The binder covers a patch of helices, strands and loops on a DNA-binding response regulator from a Desulfobacteraceae bacterium, a surface that mixes hydrophobic and charged side chains.

Target sequence: MPPKRKIRVIVVDDETHVRTLIKSVISTMNCDIVGEAGNGRDAVSLFDELKPNMMLLDINMPLKSGKQALSEIKKTHPNAFIIMLTSLTDRETIEDCMALGASGLIRKDLPLDDMREVIKQTWKAYRESLQ

Starting binder, a nanobody: QVQLVETGGGLVQAGGSLRLSCAASGRTFSMLTMAWFRQAPGTEREFVALIRIGGRTDYADSVKGRFVISRDNDKNMAYLQMNSLKSEDTAIYYCGAAYFYDGASYFGAENVDYWGQGTQVTVSS

Folding the sequences together gives this model.
Amino acid sequence: MPPKRKIRVIVVDDETHVRTLIKSVISTMNCDIVGEAGNGRDAVSLFDELKPNMMLLDINMPLKSGKQALSEIKKTHPNAFIIMLTSLTDRETIEDCMALGASGLIRKDLPLDDMREVIKQTWKAYRESLQ
Amino acid sequence: QVQLVETGGGLVQAGGSLRLSCAASGRTFSMLTMAWFRQAPGTEREFVALIRIGGRTDYADSVKGRFVISRDNDKNMAYLQMNSLKSEDTAIYYCGAAYFYDGASYFGAENVDYWGQGTQVTVSS
């Protein structure tokens, strides 16, 4: 049996049906969902508490935006692996998130196979950058 | 942030083959649909082929069956294998990249977020 450790994931989005969709994508991968949140404040708290390998983080949320949460998490966890979830994929939004320290970005309406591939390739590149 | 650099252009006889390469810089390759366009003198830049993040491809009718687009996600590369070349394939070939194009709608030059500088392909008879 190969010694494969599951990737521990937190999913953060203020819409329950989006969280359900994202969890279904993650469940087809070698991942465990260890937490969920509906706002950026809880996202920061859960990251600190659970120390996941990956967070999927919605940009537009109540209380604290995803960009604010990203910035706070990266300040205390410089190597955090965070993929942003967005309804918009204009070049400026993507580049802003990357400048804030996001590891990647997914448009929420992508075909599920494309979402999986973005996650897989971004994770692979992240793991290689830790060398 | 992303720079695209094409290589592999040149002069080739009709019926011959040529392989174009496109190297992409930066950390966002996994989020990019890669595409090739071409432009002959006096014409608009026209779509040739694309390959989406998940590997699905699409081709212009004029090249379907002769050209093969591919990508190497480990090397941040896209390729265009051009076979059975014709004189009407003579053009400057441009690599293009677009965030998250899903293939659901018509793909045109206006969808492209980054362009390479282009590489000349000349097919002699």

Residues are numbered sequentially along each chain, not by an antibody scheme. All structures and binding outcomes here are computer predictions, not measurements. Each step makes one edit to the baseline, the best design so far.

## Step 1: position 53

Is arginine in place of Ile53 an upgrade for predicted binding? No, it is a downgrade. In the baseline, this CDR2 isoleucine rests against the target's helical Glu117 and Val118. With arginine, no reliable binding arrangement emerges. Despite the acidic neighbours, the site seems to prefer a compact hydrophobic side chain.

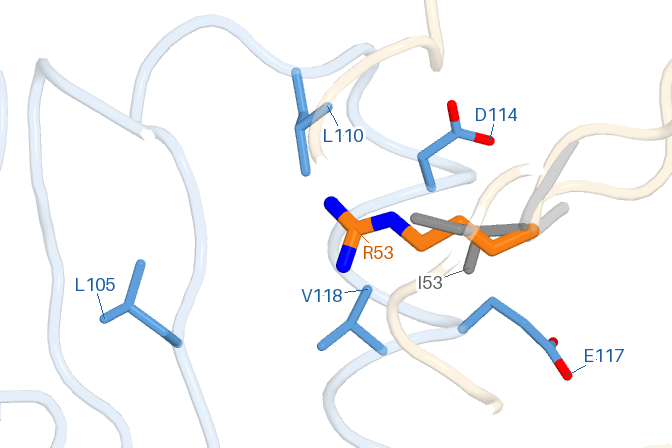
Arginine in place of Ile53, overlaid on the earlier pose near target Asp114, Glu117 and Val118, with the old side chain gray, the new one orange and target residues blue. In every panel, a dashed line is a polar contact in that particular model; a bond that most other predictions lack is treated as absent in the text.

## Step 2: position 113

Does glutamine in place of the binder's Asp113 outperform the baseline? Yes, it is predicted to bind better and is carried forward. The CDR3 aspartate offers only a backbone hydrogen bond to target Arg91. Glutamine keeps that bond, lies against Arg91 and hydrogen-bonds to the backbone of target Thr89, so a longer, neutral polar side chain appears to suit this spot. Binder Ile53 also gains contact with target Asp114.

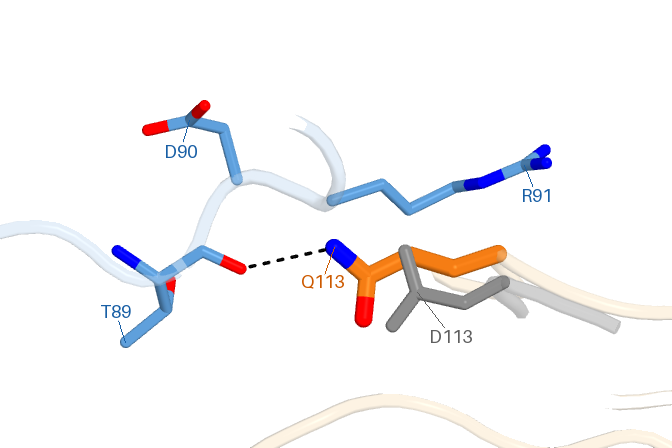
Glutamine in place of binder Asp113, with target Thr89, Asp90 and Arg91.

## Step 3: position 54

Should alanine in place of Gly54 go into affinity maturation? Yes, it boosts modelled binding and joins the baseline. Alanine preserves this CDR2 position's backbone hydrogen bond to target Asp114, and its methyl group touches target Asp113 and Asp114. Binder Arg56 and Arg52 gain salt bridges to those two aspartates, respectively, although binder Asn73 loses a hydrogen bond to target Glu117. The methyl may fill a small gap and steady the loop.

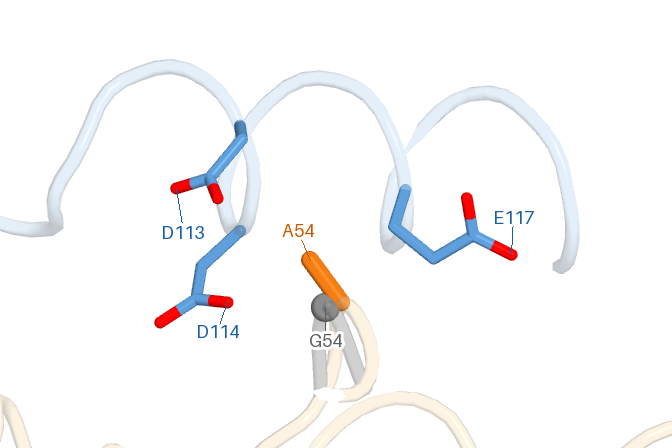
Alanine in place of Gly54, with target Asp113, Asp114 and Glu117.

## Step 4: position 102

Does asparagine in place of Asp102 make the nanobody bind less well? No, it is predicted to bind about as well, and the baseline stands. The CDR3 aspartate forms a salt bridge with target Arg107 but sits near the like-charged target Asp109. Asparagine hydrogen-bonds to Arg107 and the Asp109 backbone, and both versions touch target Pro111. The new bonds and reduced repulsion may offset losing this salt bridge and the one between binder Arg52 and target Asp114.

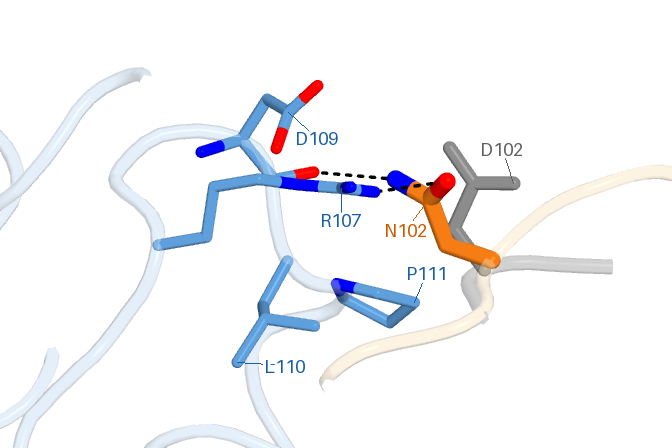
Asparagine in place of Asp102, with target Arg107, Asp109 and Pro111.

## Step 5: position 53

Does methionine in place of Ile53 leave affinity intact? No, predicted affinity drops sharply. Isoleucine now nestles against target Asp114, Glu117 and Val118, whereas the methionine variant has no dependable placement. Since arginine also fares poorly, isoleucine's short, branched shape probably matters beyond hydrophobicity alone.

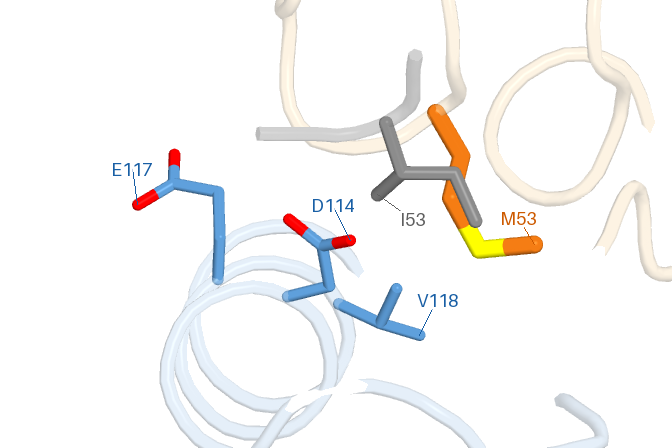
Methionine in place of Ile53, with target Asp114, Glu117 and Val118.

## Step 6: position 102

What happens with arginine in place of Asp102? Computed binding gets much weaker. The salt bridge to target Arg107 and the contact with target Pro111 vanish, and arginine finds no lasting partner. A long, positive side chain is probably unwelcome beside Arg107, where small acidic and neutral polar ones both fit.

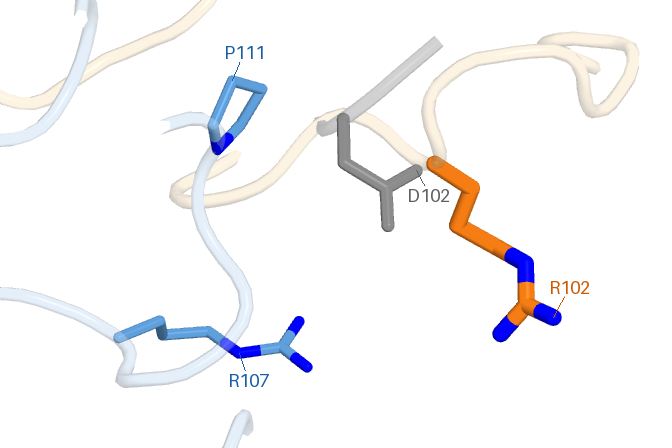
Arginine in place of Asp102, with target Arg107 and Pro111.

## Step 7: position 54

Is isoleucine in place of Ala54 an upgrade? No, it is a large downgrade in predicted binding. Alanine sits against target Asp113 and Asp114, with its backbone bonded to the latter, but isoleucine leaves the complex uncertain. There seems to be room for a methyl group and little more.

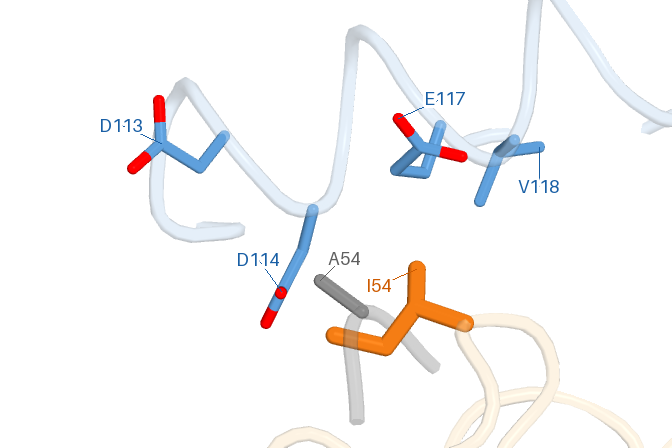
Isoleucine in place of Ala54, with target Asp113, Asp114, Glu117 and Val118.

## Step 8: position 113

Does leucine in place of Gln113 outperform the baseline? No, it underperforms in the prediction. The backbone hydrogen bond to target Arg91 survives, but the packing against it goes. Other CDR3 contacts go too: Tyr99 with target Arg91, Phe100 with target Ile94, and Tyr114's hydrogen bond to target Glu95. Binder Asn73 regains its bond to target Glu117. Glutamine's polar tip may help seat the whole loop.

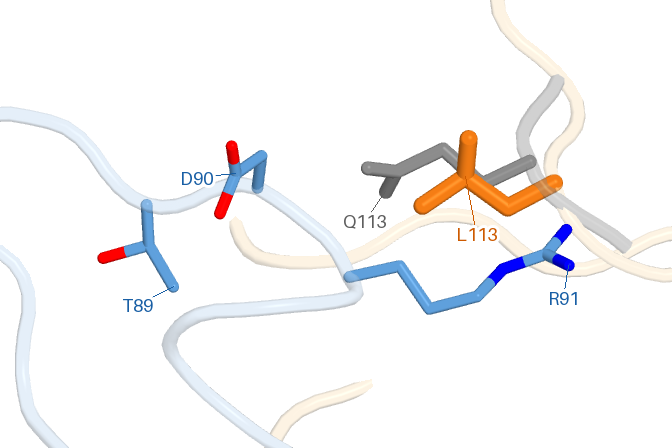
Leucine in place of Gln113, with target Thr89, Asp90 and Arg91.

## Step 9: position 99

Should lysine in place of Tyr99 go into affinity maturation? No, it severely undermines modelled binding. The CDR3 tyrosine leans on target Arg91 and Ile94, and with lysine no convincing complex forms. A flexible, positive side chain is likely a poor substitute for a ring between a hydrophobic residue and an arginine.

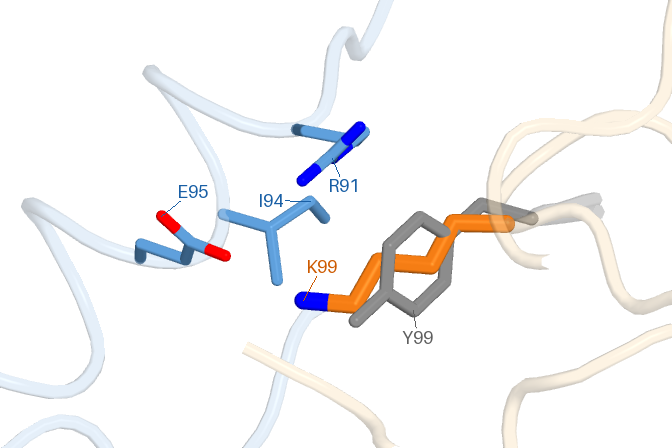
Lysine in place of Tyr99, overlaid on the earlier pose near target Arg91, Ile94 and Glu95.

## Step 10: position 114

Does leucine in place of the binder's Tyr114 make it bind less well? Yes, predicted binding is weaker. Both side chains at this CDR3 position touch target Arg91, but only tyrosine hydrogen-bonds to target Glu95. Leucine has no hydroxyl to offer, which probably accounts for the decline.

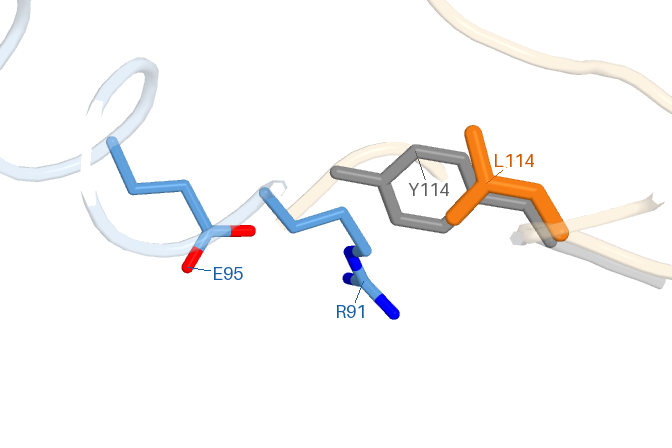
Leucine in place of binder Tyr114, with target Arg91 and Glu95.

## Step 11: position 100

Does leucine in place of Phe100 leave affinity intact? No, computed affinity falls steeply. The CDR3 phenylalanine contacts target Thr89, Ile94, Leu105, Ile106, Arg107 and Leu110, while leucine reaches only Ile94 and Arg107. The nanobody shifts: its Arg27 leaves target Met98, and its Arg52 and Ile53 leave target Asp114. New contacts from binder Ala54 to target Glu117 and binder Tyr114 to target Arg91 do not compensate. The ring appears to anchor the interface in a largely hydrophobic pocket.

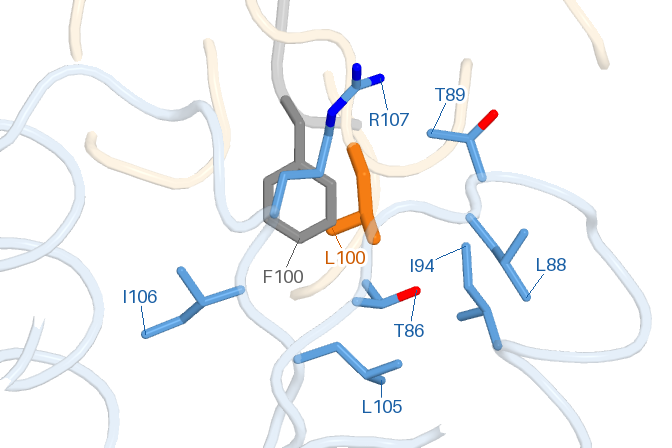
Leucine in place of Phe100, with target Thr89, Ile94, Leu105, Ile106 and Arg107.

## Step 12: position 113

What happens with glutamate in place of Gln113? Predicted binding gets far weaker. Glutamine holds target Arg91 through packing and a backbone hydrogen bond, but the glutamate variant finds no trustworthy fit. The two are nearly the same shape, which points to the negative charge or the lost hydrogen-bond donor, and aspartate also trails glutamine here.

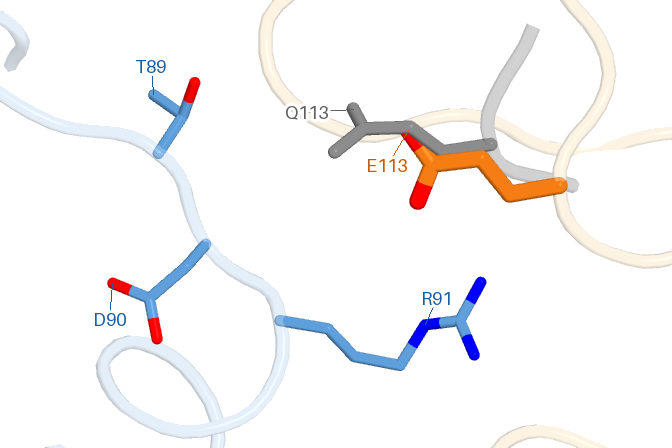
Glutamate in place of Gln113, with target Thr89, Asp90 and Arg91.

## Step 13: position 30

Is valine in place of Ser30 an upgrade? Yes, modelled binding improves, and valine enters the baseline. The CDR1 serine hydrogen-bonds to target Thr122, whereas valine presses against Gln121 on the same helix. Nonpolar contact may be worth more here than a hydrogen bond that water could also supply.

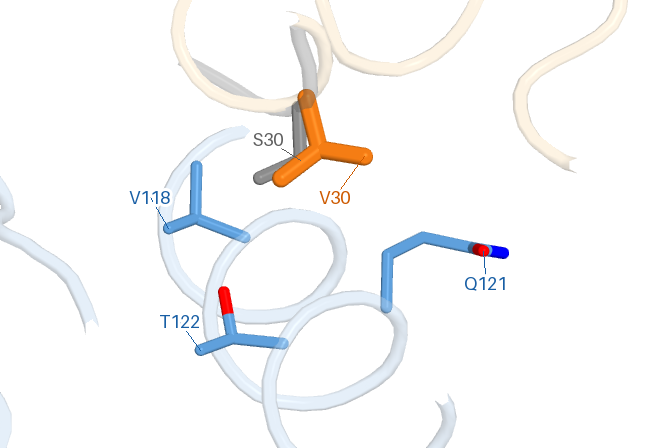
Valine in place of Ser30, with target Val118, Gln121 and Thr122.

## Step 14: position 99

Does phenylalanine in place of Tyr99 outperform the baseline? No, predicted binding is on par, so tyrosine stays. Both rings rest on target Ile94, suggesting that the hydroxyl contributes little.

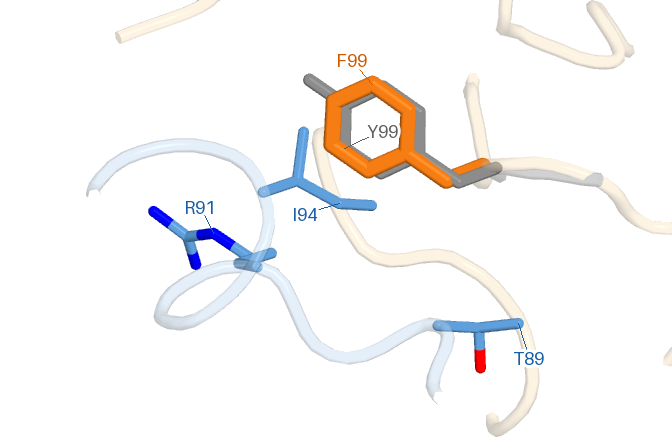
Phenylalanine in place of Tyr99, with target Thr89, Arg91 and Ile94.

## Step 15: position 99

Should arginine in place of Tyr99 go into affinity maturation? No, it greatly weakens computed binding. Tyrosine's contact with target Ile94 gives way to a complex that cannot be placed reliably. As with lysine, trading the ring for a positive charge near target Arg91 is the likely cause.

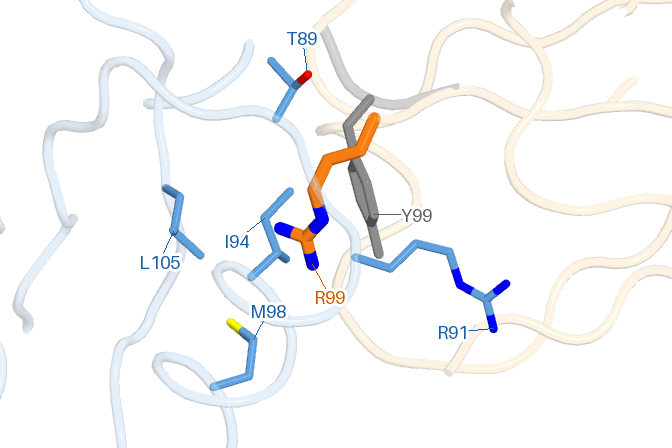
Arginine in place of Tyr99, overlaid on the earlier pose near target Arg91, Ile94 and Met98.

## What this target wants

The best design carries valine in place of Ser30, alanine in place of Gly54 and glutamine in place of Asp113. It is predicted to bind far better than the start, with a confidently modelled interface.

Final sequence: QVQLVETGGGLVQAGGSLRLSCAASGRTFVMLTMAWFRQAPGTEREFVALIRIAGRTDYADSVKGRFVISRDNDKNMAYLQMNSLKSEDTAIYYCGAAYFYDGASYFGAENVQYWGQGTQVTVSS

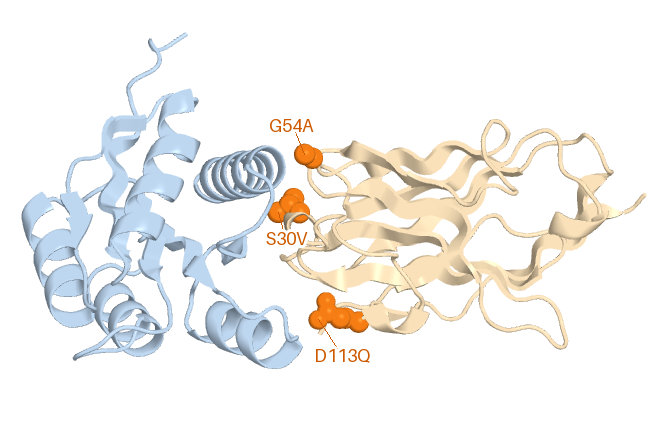
The final complex, with the target pale blue, the binder pale orange and the edited side chains as orange spheres.

In CDR3, the predictions favor phenylalanine at 100 to fill the pocket around target Ile94 and Leu105, and an aromatic ring at 99. They favor aspartate or asparagine at 102 beside target Arg107, glutamine at 113 against target Arg91, and tyrosine at 114 to reach target Glu95.

Along the target helix from Asp113 to Lys124, they favor compact nonpolar binder residues: valine at 30, isoleucine at 53 and alanine at 54. Binder Arg52, Arg56 and Asp74 supply salt bridges there, though none is itself edited.

The choices to avoid, by these predictions, are positive charge at binder positions 53, 99 and 102, negative charge at 113, methionine at 53, bulk at 54, and leucine at 100, 113 or 114.